Client: The target is 14-3-3-like protein 16R from Elaeis guineensis var. tenera, with this sequence: MAGAREKNMYMAKLAEKANRYDEMVEFMENVAAAAAAEGMELTLEERDLLLVAYRTIVNDRRKSRQIVSSTEQEESRGNEDYAADIRDLRAKIEDDLTSRCAGILRLLDASLIPSASAAHSKVFYNKMKGDFHRYLAELKTGSEREDAANSALAAYNSAQDIAMAELAWSHPIRLNLCVGFSVFYYRILDSPGQARTLARQALDGANAEHEASRRLMQRIRDNLASWTPDTEPDRSDDSDDSDDS

The starting binder is a nanobody, numbered sequentially along its chain: QVQLQESGGGLVQPGGSLRLSCAASGRIFSLFVMGWFRQAPGKGREFVASINWGNGKTDYTDSVKGRFTISRDNAKNTMYLQMNNLKPEDTATYYCARGVPGSSRLTLEEADHWGQGTQVTVSS

Folding the sequences together gives this model.
């Protein structure tokens, strides 16, 4: 008979096929808890499914927040009939986002990062940590935004140090790190020179050996193009996600 | 986009004082180093002073130590350079700059934002 960990993996895959990503997160959290209780790290498949689950639910809420925030800005410009209700809805979405990001960040800090043994797993998890702190920085202001930005930078630097020592530029996990880290420089730190420098280093150093690497290199080229001063500068919604699944 | 705007330049006699200001259009995070460079006519841009926005640690080029003091006001997103006992060799265009994120020092090569500059002229 399948154990609890194997059953939760089966149900997570089913939840993914059924587009039940909130339940998929629950199943994958059970997988992670079981691995931690046994002193084991996640398998590569388990790691990838955990990311898919959390990225999907968080990105859905990030899109919802963008729509509500845009509507709130339009309402404040001239008509305040619904201003309080719109602000309340944005706050509710932001609380949900904060809770979801905090959940995966606790899991990364408590078990996933400490248990990772392979260099590519350490890069993968530290890049995840950078990404979810970046999402917190998107919705926070003042000192909370600074704290999230500092945490994201530290995590991305940790991933980058390991990737530089252990992974080729063409490695999809290293290219994925470049996508997230360069977007962080551009959108959160307002450091377009650093963003472009990292993007160009990746493109100069990598080759298109794998389809995943080729897709990620094209993502990096597209981002770099959107950061050109004489194009439409509000392409801030260019992809910051991996799609090497 | 962060924009940096210098002010406070002008004409002053040797031995005089000036205070330069650099106002940032947005919040300067604690992970940045901010500072001043200067460029005399016909010369390259050179480092003058820097301040770590997080811990307040300062650094100065040797020729200004004891005469110039860099400081910051976090609430106003503003950096200052108090210049005392000015000399003709301090005549230059002064630029404020923000360093790359996470760096402990400010170098010409790694500054990622610049102001437009303010002229300081020290003459009898």
């Amino acid at each position: 008979m399948a154990g609890a960990r194997e059953k939760n993996m089966y149900m997570a895959k089913l939840a993914e096929k059924a587009n039940r990503y909130d339940e998929m997160v629950e199943f994958m959290e059970n997988v992670a808890a079981a691995a931690a209780a046994e002193g084991m790290e996640l398998t590569l498949e388990e790691r990838d499914l955990l990311l898919v689950a959390y990225r999907t639910i968080v990105n859905d809420r990030r899109k919802s927040r963008q729509i509500v925030s845009s509507t709130e800005q339009e309402e404040s410009r001239g008509n305040e009939d619904y201003a309080a209700d719109i602000r309340d809805l944005r706050a509710k979405i932001e609380d949900d986002l904060t809770s979801r990001c905090a959940g995966i960040l606790r899991l990364l800090d408590a078990s996933l990062i400490p248990s990772a043994s392979a260099a590519h797993s350490k890069v993968f998890y530290n890049k995840m940590k950078g990404d979810f702190h970046r999402y917190l920085a998107e919705l926070k202001t003042g000192s909370e935004r600074e704290d999230a930005a500092n945490s994201a930078l530290a995590a991305y630097n940790s991933a980058q140090d390991i990737a530089m020592a252990e992974l080729a530029w063409s490695h999809p996990i290293r290219l994925n790190l470049c996508v997230g880290f360069s977007v962080f420089y551009y959108r959160i730190l307002d450091s377009p020179g650093q963003a472009r420098t990292l993007a160009r280093q990746a493109l100069d150093g990598a080759n298109a050996e794998h389809e995943a690497s080729r897709r990620l290199m094209q993502r990096i080229r597209d981002n770099l193009a959107s950061w050109t001063p004489d194009t439409e500068p509000d392409r801030s919604d260019d992809s910051d996600d991996s799609d090497d699944s | 986009q962060v924009q940096l705007q210098e002010s406070g330049g002008g004409l002053v006699q040797p031995g005089g004082s000036l205070r330069l200001s650099c106002a940032a259009s947005g919040r300067i995070f604690s992970l940045f180093v901010m500072g001043w460079f200067r460029q005399a006519p016909g010369k390259g841009r050179e480092f003058v002073a820097s301040i770590n926005w997080g811990n307040g640690k300062t650094d100065y080029t040797d020729s200004v130590k004891g005469r110039f003091t860099i400081s910051r006001d976090n609430a106003k997103n503003t950096m200052y350079l108090q210049m005392n006992n000015l000399k003709p060799e301090d005549t230059a265009t002064y630029y404020c700059a923000r360093g790359v994120p996470g760096s402990s020092r400010l170098t010409l090569e790694e500054a990622d934002h610049w102001g437009q500059g303010t002229q300081v002229t020290v003459s009898s």

Where does it sit?

Consultant: On a mostly helical surface. The binder's CDR1 lies against target residues G142 to L153 and reaches L189, while CDR3 meets Y185, L189, Q194 and the loop residues D190 and S191. All structures and outcomes here are computed predictions, untested by experiment.

Client: Does S30Y, in CDR1, strengthen or weaken the complex?

Consultant: It is predicted to weaken it. The binder's S30 hydrogen-bonds to the target's N150 and, through its backbone, to E146. The tyrosine variant cannot be placed reliably, perhaps because the ring is too bulky for this spot.

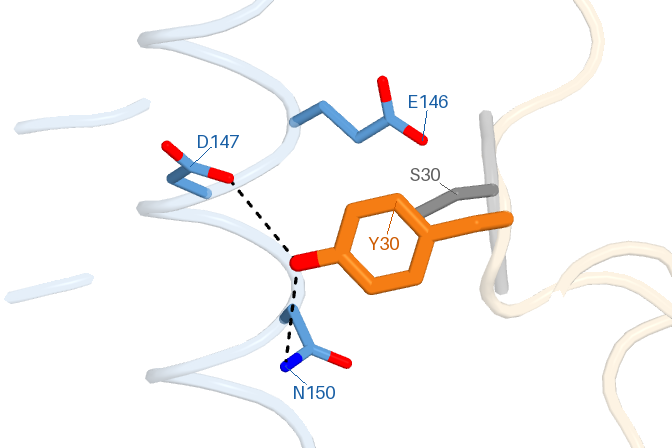
S30Y near target E146, D147 and N150, with the old side chain gray, the new one orange and target residues blue. In every panel, a dashed line is a polar contact in that particular model; the text follows the consensus of the predictions, so the two can differ.

Client: Is the F29S variant a stronger binder?

Consultant: No, it is predicted to be far weaker. F29, in CDR1, rests against the target's R145, E146, A149 and L189. Serine probably covers too little of that surface, and no dependable pose emerges.

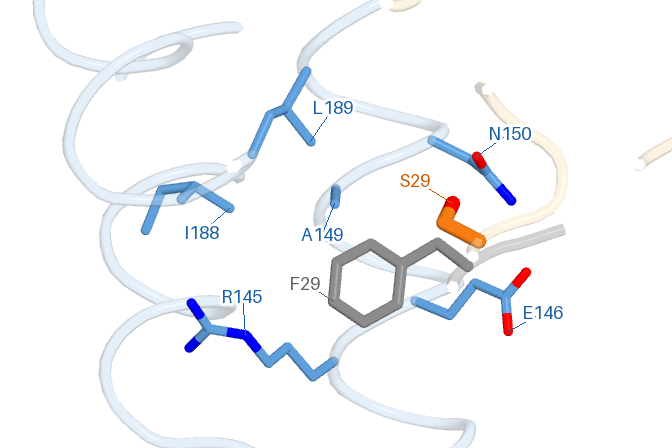
F29S with target R145, E146, A149 and L189.

Client: Suppose G102R were present in CDR3. Would this become a poorer binder?

Consultant: No, a much better one in the predictions, and it becomes the running best. Glycine only grazes the target's L153, whereas arginine reaches D161 and forms a salt bridge, a plausible source of the gain. The binder's L31 also picks up target A149, and V100 trades Q194 for L153 and Y185, while R27 loses G142 and F29 loses L189.

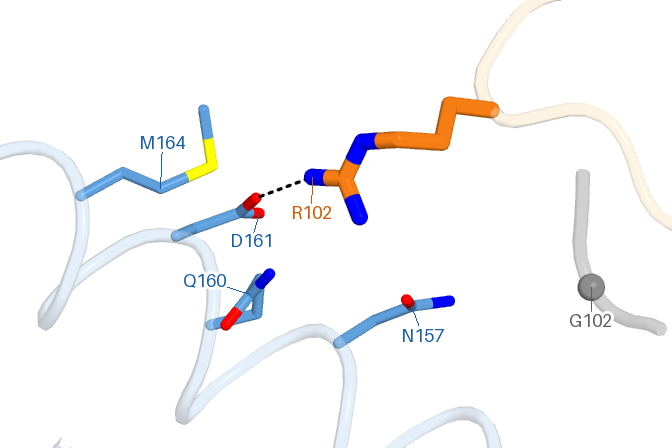
G102R, with the old binder laid onto the new pose, near target N157, Q160, D161 and M164.

Client: Is binding better after S30I, or not?

Consultant: Not better; the modelled binding is far worse. Serine's hydrogen bonds to target E146 and N150 give way to a faint touch on E146. Together with tyrosine, this suggests the position suits a small polar residue.

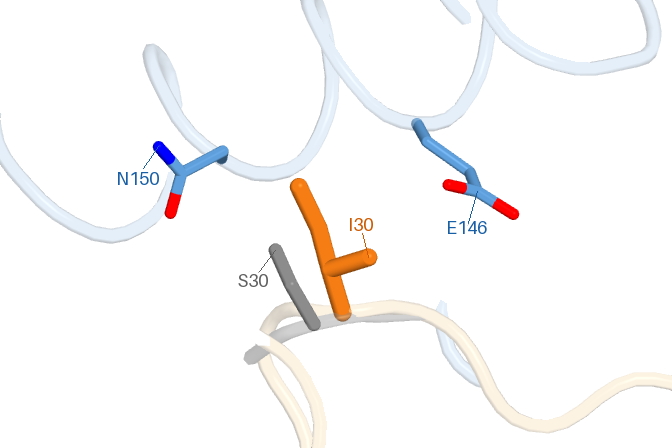
S30I beside target E146 and N150.

Client: If D112V were the only difference from the running best, would binding remain the same?

Consultant: No, it is expected to fall sharply. D112, in CDR3, lies against the target's S191 and hydrogen-bonds to it. Valine's side chain cannot make that bond, which may be why this variant has no convincing pose.

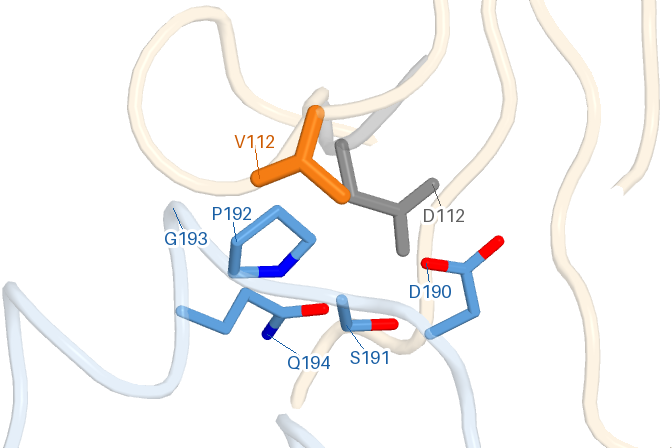
D112V, laid onto the earlier design's pose, by target residues D190 to Q194.

Client: True or false: R102V strengthens binding.

Consultant: False; predicted binding gets weaker. The salt bridge to target D161 disappears, and valine makes no lasting contact, presumably being too short. The binder's R27 regains target G142, but the running best keeps R102.

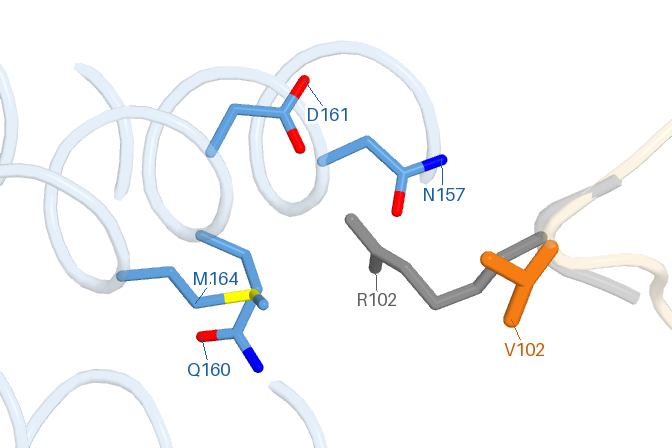
R102V near target N157, Q160, D161 and M164.

Client: Does H113R, in CDR3, strengthen or weaken the complex?

Consultant: It strengthens the modelled complex, so the running best now carries G102R and H113R. Histidine hydrogen-bonds to the backbone and side chain of target D190. Arginine keeps the backbone bond, forms a salt bridge with D190 and leans on P192, so its charge and length seem to suit this loop. The binder's D112 exchanges its S191 hydrogen bond for one to the G193 backbone and also meets P192. S30 loses its bond to target N150, and V100 leaves Y185.

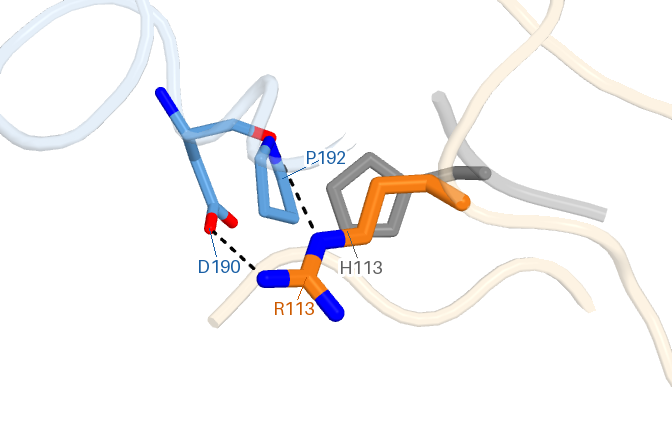
H113R with target D190 and P192.

Client: Is the R102Q variant a stronger binder?

Consultant: No, it is computed to be much weaker. In the running best, R102 only brushes target Q160 and M164, no longer holding D161, and glutamine brushes Y185 and Q194 instead. Such light contacts hardly explain the drop, though the binder's V2 also loses its bond to target D190, and D112 slips off P192 and G193.

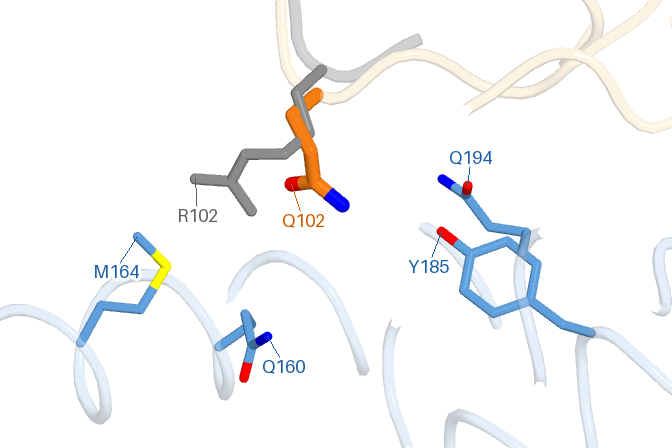
R102Q with target Q160, M164, Y185 and Q194.

Client: Suppose F29I were present. Would this become a poorer binder?

Consultant: Yes, a far poorer one by prediction. Phenylalanine covers target R145, E146 and A149, but isoleucine retains only E146. Being hydrophobic is apparently not enough without the broad, flat ring.

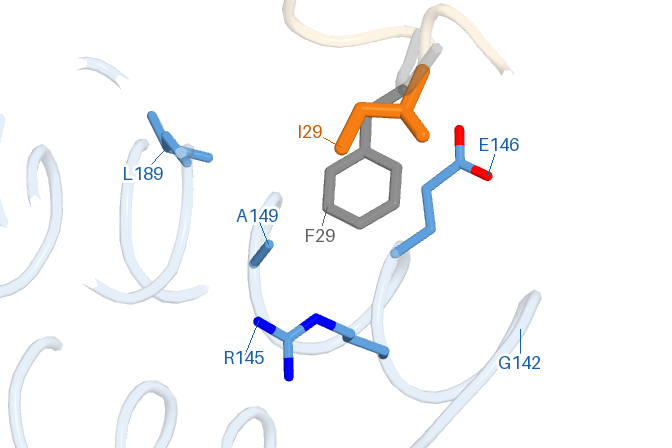
F29I among target R145, E146, A149 and L189.

Client: Is binding better after V100I, in CDR3, or not?

Consultant: No, it is predicted to be much worse. Valine sits against target L153 and makes a backbone hydrogen bond to Q194. Isoleucine gives up both and settles on Y185 and L189, so one extra methyl group may be enough to displace the loop.

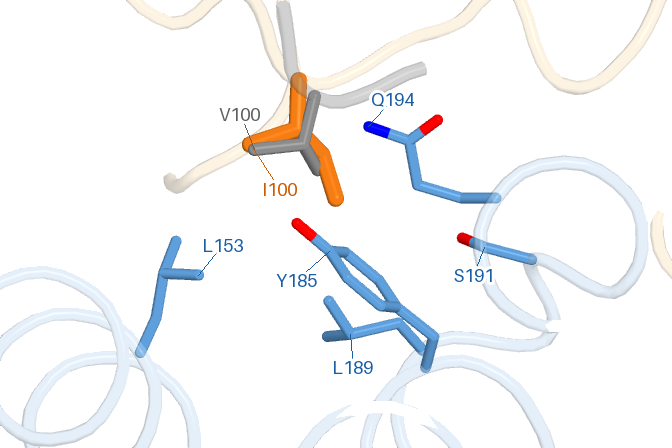
V100I among target L153, Y185, L189 and Q194.

Client: If F29L were the only difference from the running best, would binding remain the same?

Consultant: No, predicted binding drops steeply. Like isoleucine, leucine keeps target E146 but loses R145 and A149, and the binder's Q1 comes away from target D190. Branching the side chain differently does not seem to replace the ring.

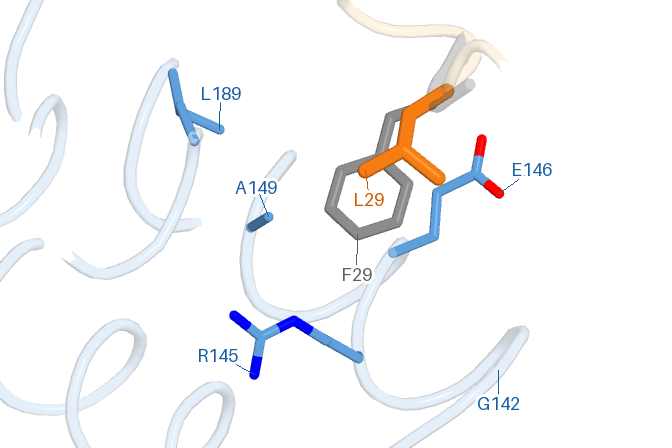
F29L among target R145, E146, A149 and L189.

Client: True or false: E110R, in CDR3, strengthens binding.

Consultant: False; binding is expected to weaken. Glutamate scarcely meets target Q194, and arginine lies more fully against it. However, the binder's V100 loses its bond to Q194, and D112 returns from target P192 and G193 to bonding with S191. That shift accompanies many different mutations, so it may not be the cause.

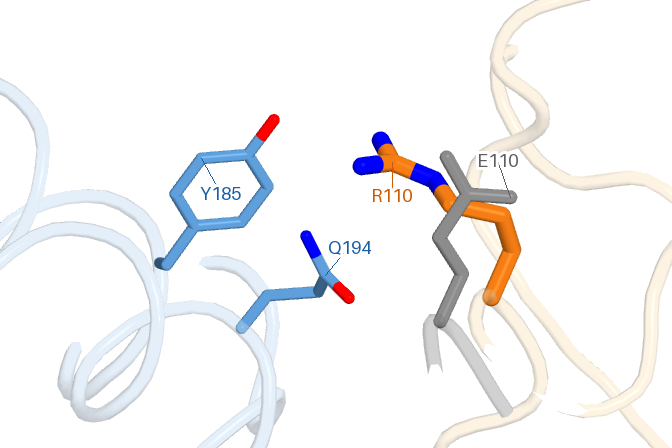
E110R near target Y185 and Q194.

Client: Does R113Q strengthen or weaken the complex?

Consultant: It weakens it in the predictions. Arginine's salt bridge and backbone bond to target D190 and its contact with P192 shrink to a glancing touch on D190. The binder's V2 loses D190 too. Glutamine is neutral and shorter, which supports the idea that this spot favors a long, positive side chain.

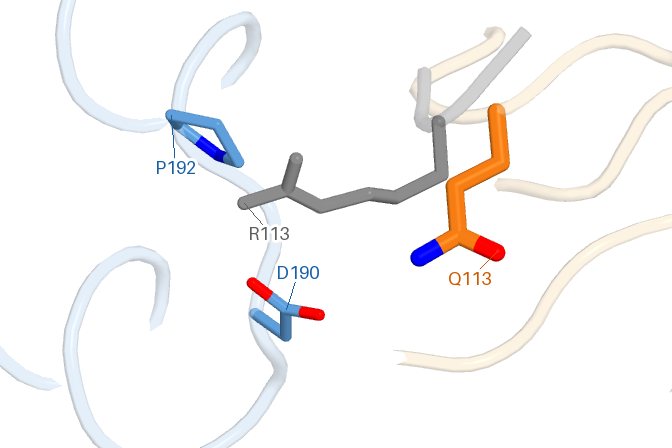
R113Q with target D190 and P192.

Client: Is the F29P variant a stronger binder?

Consultant: No, it is modelled as far weaker, with no trustworthy pose. Proline lacks the aromatic surface that covers target R145, E146 and A149, and its constrained backbone may also distort CDR1.

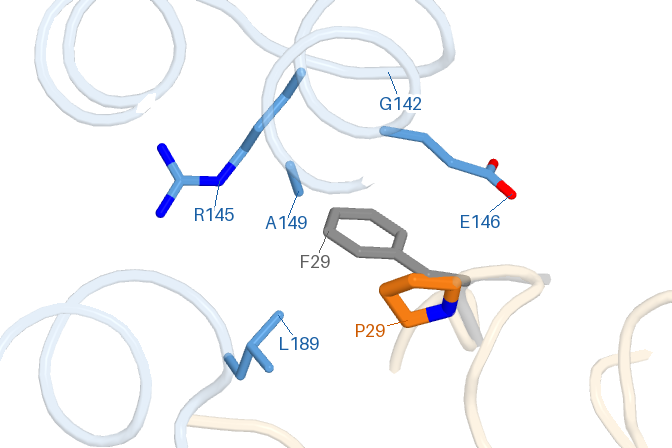
F29P, laid onto the earlier design's pose, near target R145, E146, A149 and L189.

Client: Suppose F32A were present in CDR1. Would this become a poorer binder?

Consultant: Yes, a much poorer one is predicted. F32 presses against target L189, while alanine holds no consistent contact. The binder's F29 and V100 move onto L189, with V100 leaving L153, but they apparently cannot make up for the missing ring.

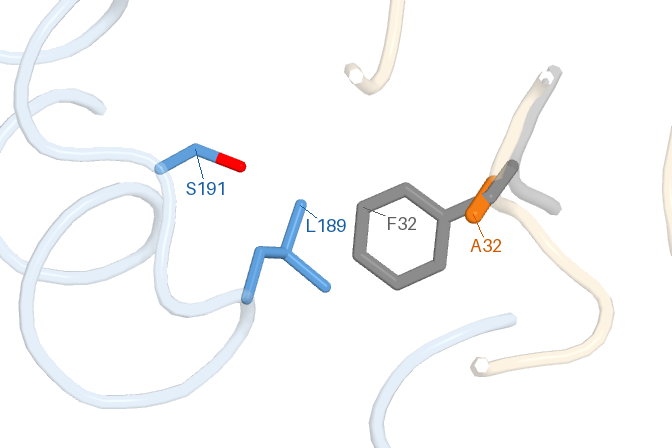
F32A beside target L189 and S191.

Client: Is binding better after R27F, in CDR1, or not?

Consultant: Not better; it is computed to be far worse. R27 lies on target G142 and forms a salt bridge with E146. Phenylalanine offers that acid no charge partner, a likely reason the variant cannot be positioned with confidence.

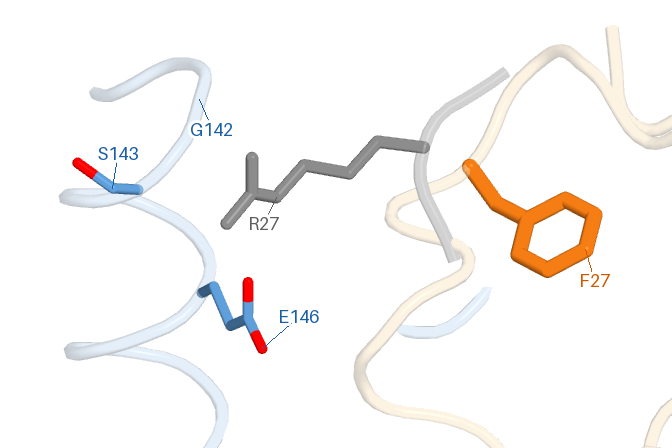
R27F, laid onto the earlier design's pose, near target G142, S143 and E146.

Client: If G99I, in CDR3, were the only difference from the running best, would binding remain the same?

Consultant: No, a large decrease is expected. Glycine just skims target Q194, and isoleucine finds no stable contact, while the neighboring V100 loses its backbone bond to Q194. The loop may need glycine's small size or flexibility.

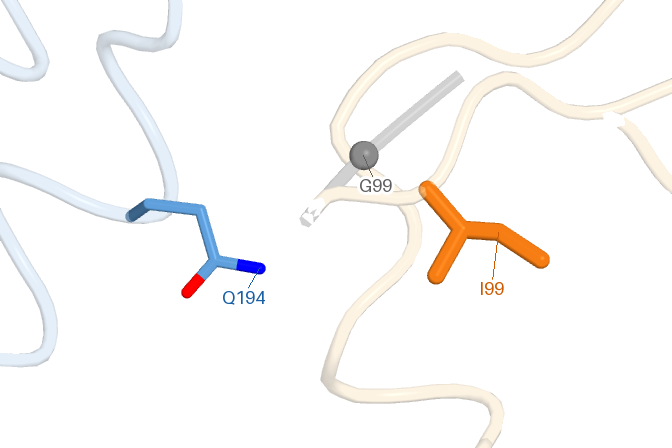
G99I near target Q194.

Client: Which design is best overall?

Consultant: The one carrying G102R and H113R. It is predicted to bind far better than the starting nanobody, with moderate confidence in its interface. Its sequence is: QVQLQESGGGLVQPGGSLRLSCAASGRIFSLFVMGWFRQAPGKGREFVASINWGNGKTDYTDSVKGRFTISRDNAKNTMYLQMNNLKPEDTATYYCARGVPRSSRLTLEEADRWGQGTQVTVSS

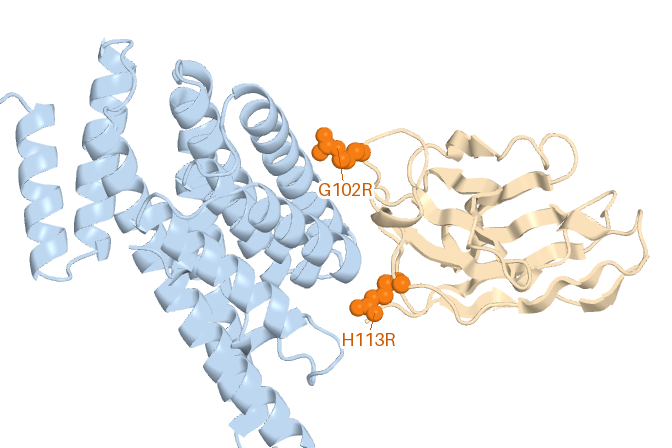
The final complex, with the target pale blue, the binder pale orange and the side chains that differ from the start as orange spheres.

Client: What does this target want from a binder?

Consultant: In CDR1, the predictions favor a positive R27 and a small polar S30 facing the target's E146, with the aromatic F29 across R145, E146 and A149. The target's hydrophobic L153 and L189 are covered by the binder's L31, with V100 on the former and F32 on the latter, although L31 itself is untested.

In CDR3, they favor positive charge around the target's D190, supplied by R113 and the untested R98, and the acidic D112 along S191 to G193. Arginine is also preferred at binder position 102, though its salt bridge to target D161 does not persist in the final model, so the reason remains uncertain.

They argue against replacing either phenylalanine with something smaller, adding bulk at binder positions 30, 99 or 100, removing the charge at 27, 102, 112 or 113, and reversing it at 110.